# Designing an antibody against a phage major capsid protein

The target is a phage major capsid protein from Candidatus Accumulibacter, possibly a single domain of it: MSKHLCELQARKTTLVKEARSLTDPAASKKRDLTDEEVSAFDALRTRIDASSVAIGREAALIADENR

The starting antibody Fv, numbered sequentially along each chain: VH: EVKLEESGAELVRPGASVTLSCAASGYTFTDYSIHWVKQPPVGGLEWIGTLNTGDGDTAYNQNFKGRATLTADKSSSTAYMELRSLTSEDSAVYYCTRGPRGGGRILSLSSLDYWGQGTSVTVSS VL: DIQMTQSPSSLSASLGGKVTITCQSSQDVGKMVGWYQHKPGKGPRLLIHYASKLGPDIPSRFSGSGSGRDYSFSISNLEPEDTATYYCLQLLLEQATFGAGTKLELK

Here is the predicted structure of the unmutated complex.
């Protein structure tokens, strides 16, 4: 399939892994996230959402090209 | 006392590879990441990549993807950067620096708090 | 893919004075911004992290502020030792971008 689509999906996977690196340790220690951890997570969340939009656009263009 | 001691200056030919080292002491090596930063002779600092010393996970600046490899030896608390296919544009001072890990007890998630003294790399024919 | 636009590129100031340097990010970086001092022949030095918090053993004449995409850094009561290049850095775990730097010269 598209090399560009694969690259976009890999970038999203990396961002999700980074978000997990903040939340999993806090959950393991049964503590709340710090203010800085919340800020980092919210910034990652925004980037993950943007990557999902970009993936959707690329997939739609590929579908159009295959008509 | 936290210290990052970098290896000595390198003179290399174009097309060759170099491996730089960064020996850490004074803290628990696996609690922090190690980042690498380039200082070219002209221009500003450029981030190269990061290594999670606990699990070996890495991330790279796109400008160095495929040419840089970050590794570490936990037993010696030493991080390494291999830089391959060198050109004259790679002539620079290279710093290692200590950065955050998620979920750790650290000063800040936004800080590179201790820096090595830098390793000069000169690429000439 | 985050850009950090730092200004000015250079400035000159008097001893005892105050200067302010700014950085604008291409996206909201959630205060994940630090400020660094770099002198020739030495490794960079952390001054400010999380937009406004002083690094360890950093005098309070250094300060930072900002949120979202707009960040500033100030030095008051300028001393001769403050002659250096200053950088902003956005750092979010495995993603980092330096500003282009600001050369500060004292008269």
């Amino acid at each position: 399939m598209s090399k560009h689509l694969c690259e976009l999906q890999a970038r999203k996977t990396t961002l999700v892994k980074e978000a997990r690196s903040l939340t999993d340790p806090a959950a393991s220690k049964k503590r709340d996230l710090t203010d800085e951890e919340v800020s980092a997570f919210d910034a990652l969340r925004t980037r993950i959402d943007a990557s999902s939009v970009a993936i959707g656009r690329e997939a739609a263009l590929i579908a159009d090209e295959n008509r | 006392e936290v210290k990052l001691e970098e290896s000595g200056a390198e003179l290399v030919r174009p097309g060759a590879s170099v491996t730089l080292s960064c020996a850490a002491s004074g803290y628990t090596f696996t609690d922090y990441s190690i980042h690498w930063v380039k200082q070219p002779p002209v221009g500003g600092l450029e981030w190269i990549g990061t290594l999670n010393t606990g699990d070996g996970d890495t991330a790279y600046n796109q400008n160095f993807k495929g040419r840089a490899t970050l590794t570490a030896d936990k037993s010696s608390s030493t991080a390494y950067m291999e830089l391959r296919s060198l050109t004259s544009e790679d002539s620079a001072v290279y710093y290692c620096t200590r950065g955050p890990r998620g979920g750790g007890r650290i000063l800040s998630l936004s800080s590179l708090d201790y820096w090595g003294q830098g390793t000069s790399v000169t690429v000439s024919s | 893919d985050i850009q950090m636009t730092q200004s000015p590129s250079s400035l000159s100031a008097s001893l005892g004075g105050k200067v302010t340097i700014t950085c604008q990010s291409s996206q909201d970086v959630g205060k994940m911004v630090g400020w660094y001092q770099h002198k020739p022949g030495k490794g960079p030095r952390l001054l400010i992290h999380y937009a406004s918090k002083l690094g360890p053993d950093i005098p309070s004449r250094f300060s930072g502020s900002g949120s979202g995409r707009d960040y500033s850094f100030s030095i008051s009561n300028l001393e001769p030792e403050d002659t250096a290049t200053y950088y902003c850095l956005q750092l979010l775990l495995e993603q980092a971008t330096f500003g282009a730097g600001t050369k500060l010269e004292l008269k």

All structures and outcomes here are model predictions, not experimental findings.

## CDR-L1, CDR-H3 and CDR-L3

What does light-chain G30N/M32I do to the starting design? It ranks worse, so the starting design remains the template, the best design so far. G30 grazes target S39, and M32 packs against target E36 and A40. The candidate cannot be placed reliably, and neither mutation can be blamed alone.

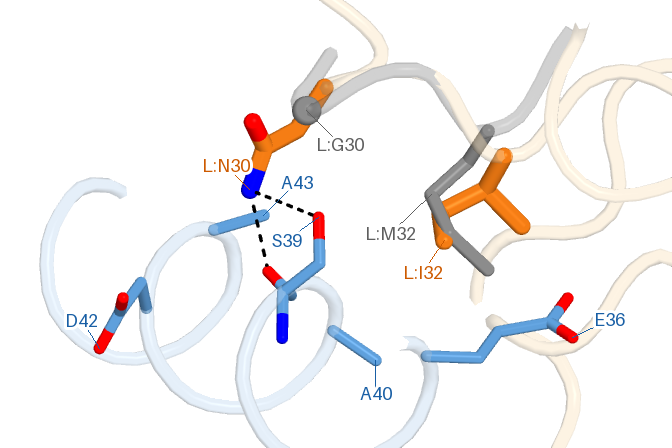
Light-chain G30N/M32I near target E36, S39, A40 and A43, with old side chains gray, new ones orange and target residues blue. Here and below, any dashes link polar atoms that lie close in one sampled model; the text goes by what most predictions agree on, which may be fewer bonds.

How does heavy-chain G102K with light-chain L92S fare? The pair is expected to hurt. G102 skims target S21, L22 and P25, while L92 rests against target A40, A43, L44 and R47. The new binding mode is uncertain, but serine may be too small and polar for that largely hydrophobic patch, or lysine too bulky at 102.

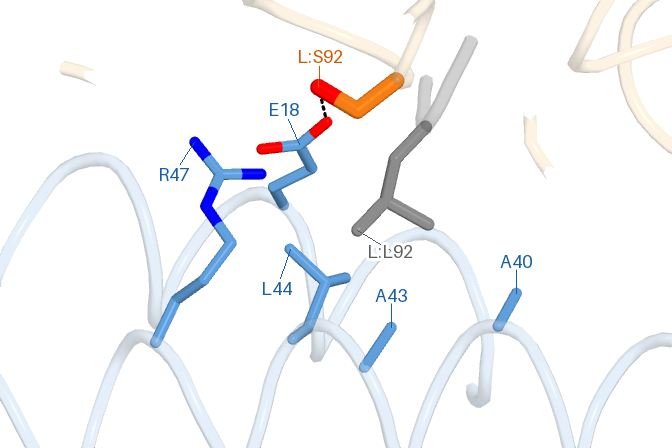
Light-chain L92S near target A40, A43, L44 and R47.

Does heavy-chain S108T matter? The ranking is about level, and the template stays. Serine hydrogen-bonds to target E36, whereas threonine makes no lasting contact. The antibody shifts and light-chain L92 leaves target A43, so these contacts seem dispensable here.

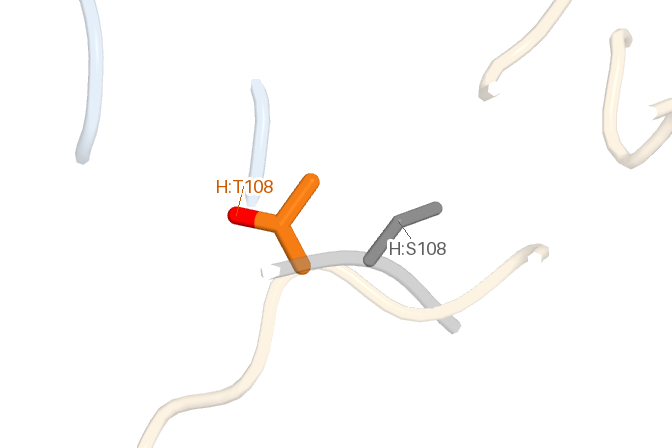
Heavy-chain S108T, with the old binder laid onto the new pose and no target residue close enough to draw.

What about heavy-chain G102N alone? This candidate ranks worse, and its position on the target is unclear. Glycine only brushes target S21, L22 and P25, so its value may lie in its small size or backbone flexibility.

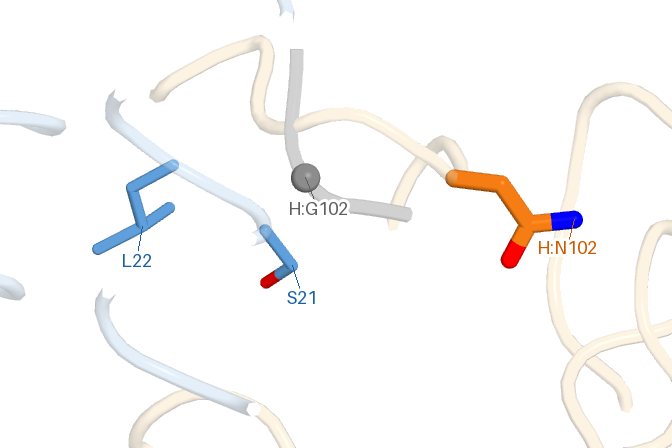
Heavy-chain G102N laid onto the earlier pose, near target S21 and L22.

What happens with light-chain G30H? It ranks far better and becomes the template. Where glycine scarcely reached target S39, histidine makes a backbone hydrogen bond with it and packs against target S39, D42 and A43. The ring probably covers unused surface, outweighing the contact light-chain M32 loses with target E36.

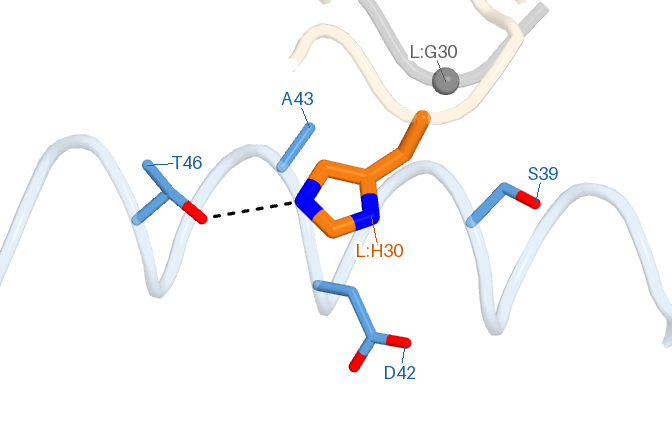
Light-chain G30H near target S39, D42, A43 and T46.

How does light-chain L92F/L93I compare? It is expected to hurt badly. The leucines pack against target A40, A43, L44 and R47 (L92) and target E18 and L22 (L93), and the candidate has no dependable placement. Both replacements are hydrophobic, which suggests that shape matters at one or both positions.

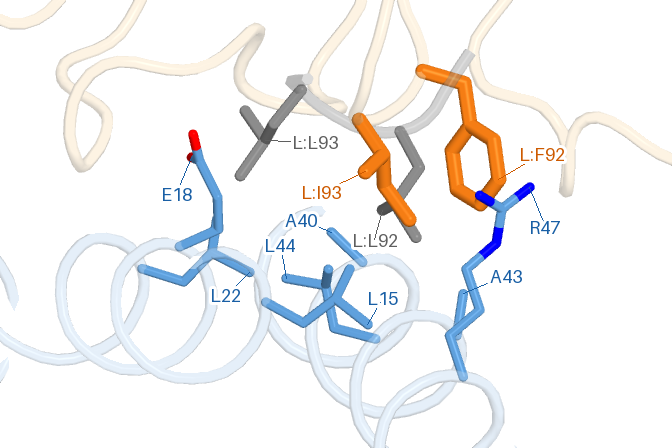
Light-chain L92F/L93I near target E18, L22, A40, A43, L44 and R47.

## The surface around target E36 and K17

What is the effect of light-chain Y50R? The candidate ranks far worse. Tyrosine lies against target D35, E36 and S39, hydrogen-bonding to S39 and the backbone of D35. Arginine might seem to suit these acidic neighbours, yet no clear binding mode emerges. The flat ring and its hydroxyl probably count for more than charge.

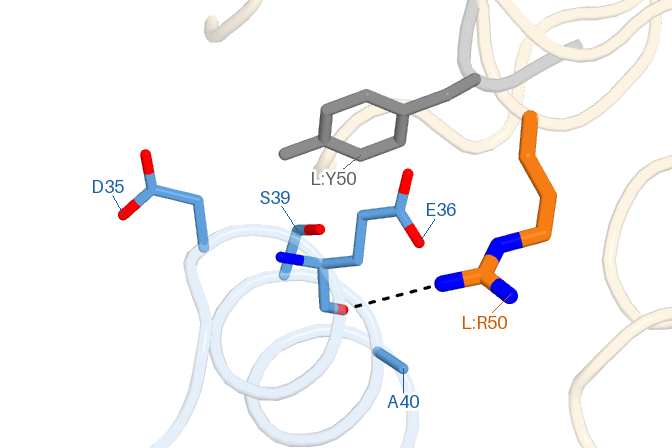
Light-chain Y50R near target D35, E36, S39 and A40.

And heavy-chain S110N with light-chain Y50G? Together they are expected to hurt greatly, and the modelled complex is unreliable. Glycine removes the ring and hydroxyl that meet target D35, E36 and S39. S110 has only a glancing contact with target E36, but its mutation may contribute too.

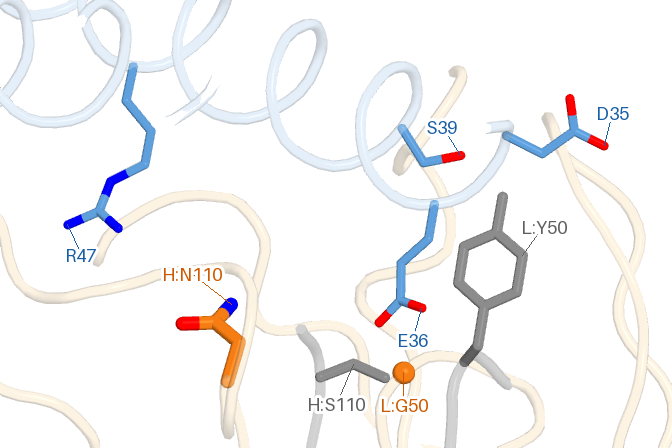
Light-chain Y50G and heavy-chain S110N, with target D35, E36, S39 and R47.

What does heavy-chain S110G do by itself? It ranks far worse, with no trustworthy placement. Serine's faint contact with target E36 does not explain so large a drop. Perhaps it helps hold CDR-H3 in shape.

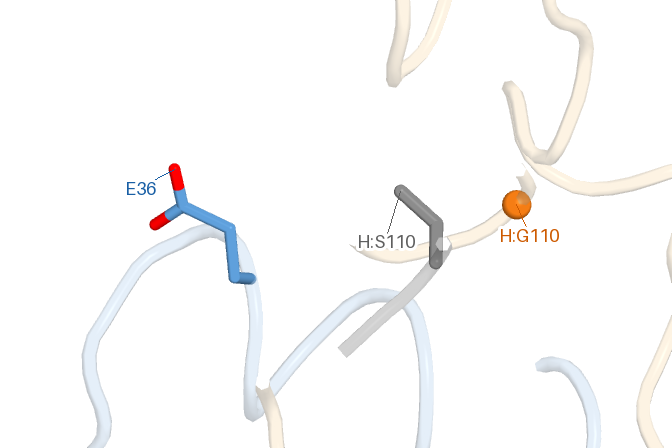
Heavy-chain S110G near target E36.

How does heavy-chain N52S turn out? It is expected to hurt. Asparagine just reaches target K17, and serine makes no steady contact. Heavy-chain D55 also loses its salt bridge to K17, and heavy-chain S108 its hydrogen bond to target E36. N52 may therefore help position its neighbours.

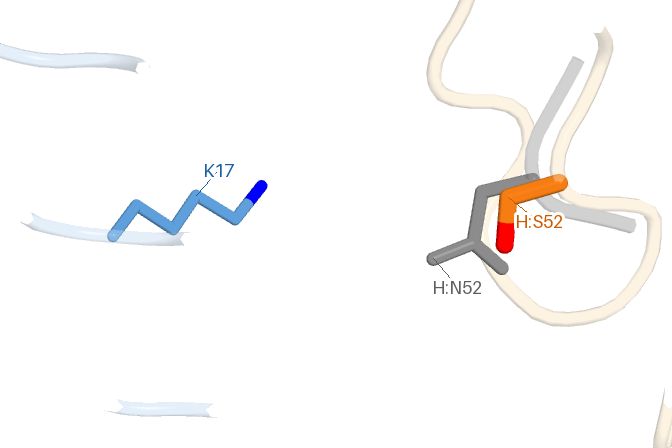
Heavy-chain N52S near target K17.

Where does heavy-chain G102V/S110T land? It ranks worse. Valine loses glycine's light touch on target S21 and L22, while threonine grazes target E36 as serine did. Heavy-chain L109 gains packing on target L22, but light-chain E94 nears the like-charged target E18. Heavy-chain D55, G103 and S108 lose their bonds to target K17, S21 and E36, respectively. Either mutation could be disturbing CDR-H3.

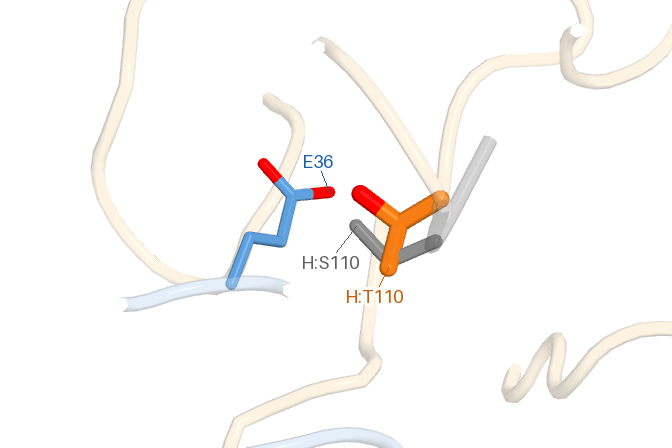
Heavy-chain S110T near target E36.

## CDR-L3 and the surrounding loops

What comes of light-chain D28G/L92K? The pair ranks far worse and cannot be placed with confidence. D28 has no stable target contact, whereas L92 packs against target A40, A43, L44 and R47. A positive charge on that patch, beside an arginine, is a plausible cause, though D28G is not tested alone.

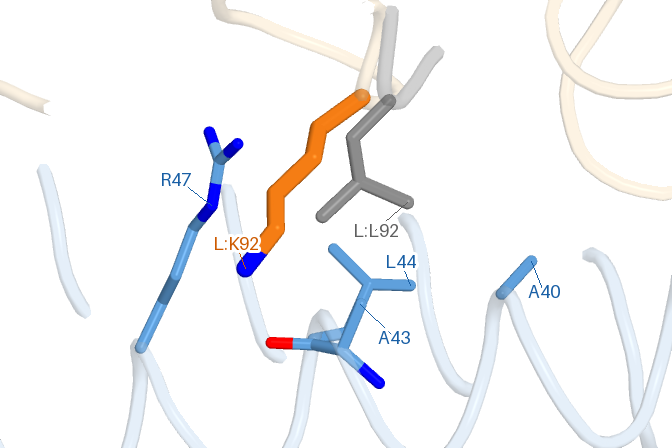
Light-chain L92K laid onto the earlier pose, near target A40, A43, L44 and R47.

What does light-chain E94S change? It is expected to help, and the template takes it on. Glutamate packs against target T14 and E18, putting one acid beside another. Serine instead makes both side-chain and backbone hydrogen bonds with E18. Trading likely repulsion for a hydrogen-bond donor seems worth the contact light-chain L93 loses with target L22.

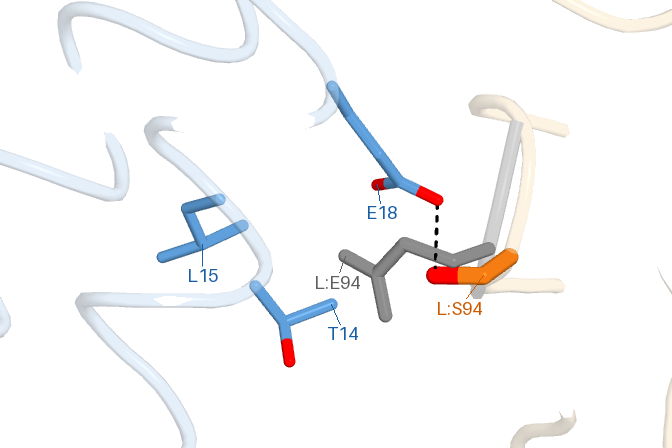
Light-chain E94S near target T14, L15 and E18.

How does light-chain L92I/Q95E perform? It ranks better, and both mutations join the template. Isoleucine keeps leucine's packing on target A43, L44 and R47 but leaves A40. Glutamine hydrogen-bonds to and packs against target R47, while glutamate forms salt bridges with target R11 and R47 and packs on target L15. Light-chain L93 also regains target L22. Charge pairing is an appealing explanation, but neither mutation is isolated.

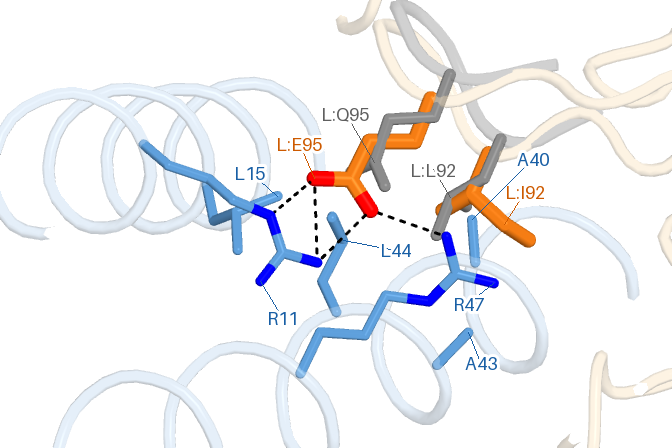
Light-chain L92I/Q95E near target R11, L15, A43, L44 and R47.

Does heavy-chain R105G make a difference? The ranking hardly moves, and the mutation is not kept. Arginine has no persistent target contact. The new glycine and neighbouring G104 both make backbone hydrogen bonds to target E37, so added bonds need not improve a design.

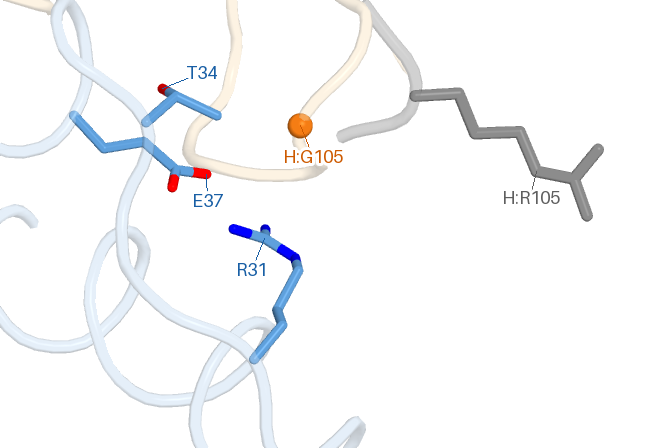
Heavy-chain R105G, with the old binder laid onto the new pose, near target R31, T34 and E37.

What about light-chain L93R? It is expected to hurt severely, leaving the binding mode unresolved. Leucine packs against target E18 and L22. Arginine could in principle pair with E18, but this site appears to favor leucine's nonpolar shape.

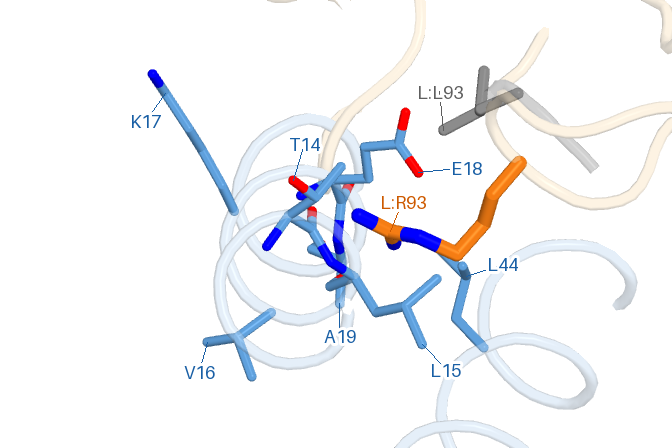
Light-chain L93R laid onto the earlier pose, near target L15, K17, E18 and L44.

How does heavy-chain S33F with light-chain I92L fare? The candidate ranks far worse. Neither residue at 33 contacts the target steadily, and leucine at 92 keeps only target A43. The antibody shifts, with light-chain L93 moving onto target L44 and R47. Heavy-chain D55 and D57 lose their salt bridges to target K17, and heavy-chain G103 its backbone bond to target S21. Earlier templates accommodate L92, so the bulky phenylalanine may be responsible, but the two mutations are not separated.

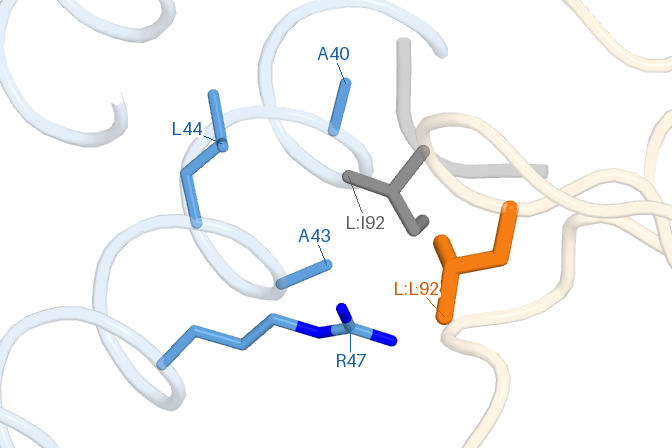
Light-chain I92L near target A40, A43, L44 and R47.

## What this target wants

The best design overall carries light-chain G30H/L92I/E94S/Q95E and ranks far better than the start, with a confidently predicted interface: VH: EVKLEESGAELVRPGASVTLSCAASGYTFTDYSIHWVKQPPVGGLEWIGTLNTGDGDTAYNQNFKGRATLTADKSSSTAYMELRSLTSEDSAVYYCTRGPRGGGRILSLSSLDYWGQGTSVTVSS VL: DIQMTQSPSSLSASLGGKVTITCQSSQDVHKMVGWYQHKPGKGPRLLIHYASKLGPDIPSRFSGSGSGRDYSFSISNLEPEDTATYYCLQLILSEATFGAGTKLELK

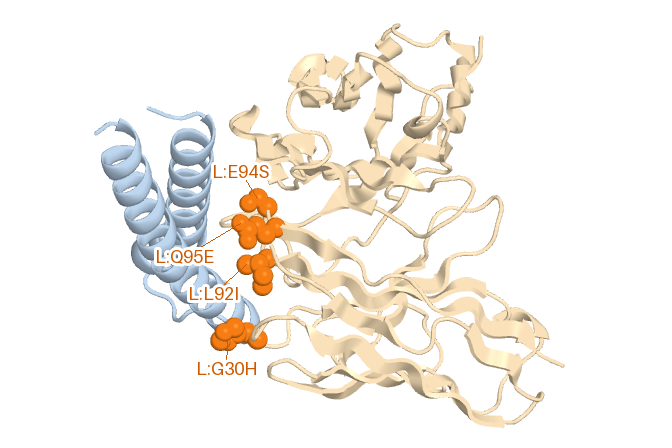
The whole final complex, with the target pale blue, the binder pale orange and side chains that differ from the start as orange spheres.

On the light chain, the predictions favor histidine at 30 against target S39, D42 and A43, and tyrosine at 50 against target D35, E36 and S39. In CDR-L3 they favor an aliphatic residue at 92 on target A43, L44 and R47, and leucine at 93 on target E18 and L22. Beside these, they prefer a small hydrogen-bond donor at 94 for target E18 and, in combination with I92, an acid at 95 for target R11 and R47.

On the heavy chain, the best model pairs D55 and D57 with target K17, bonds G103 to the backbone of target S21, and packs L109 against target E36 and E37. The predictions also favor keeping N52, G102 and S110, the last of which hydrogen-bonds to target E36 in this design.

They disfavor an acid beside target E18, arginine at light-chain 50 or 93, and larger side chains at heavy-chain 102. A nearby opposite charge is not reason enough to replace a well-packed residue, and a residue with little target contact is not necessarily free to change.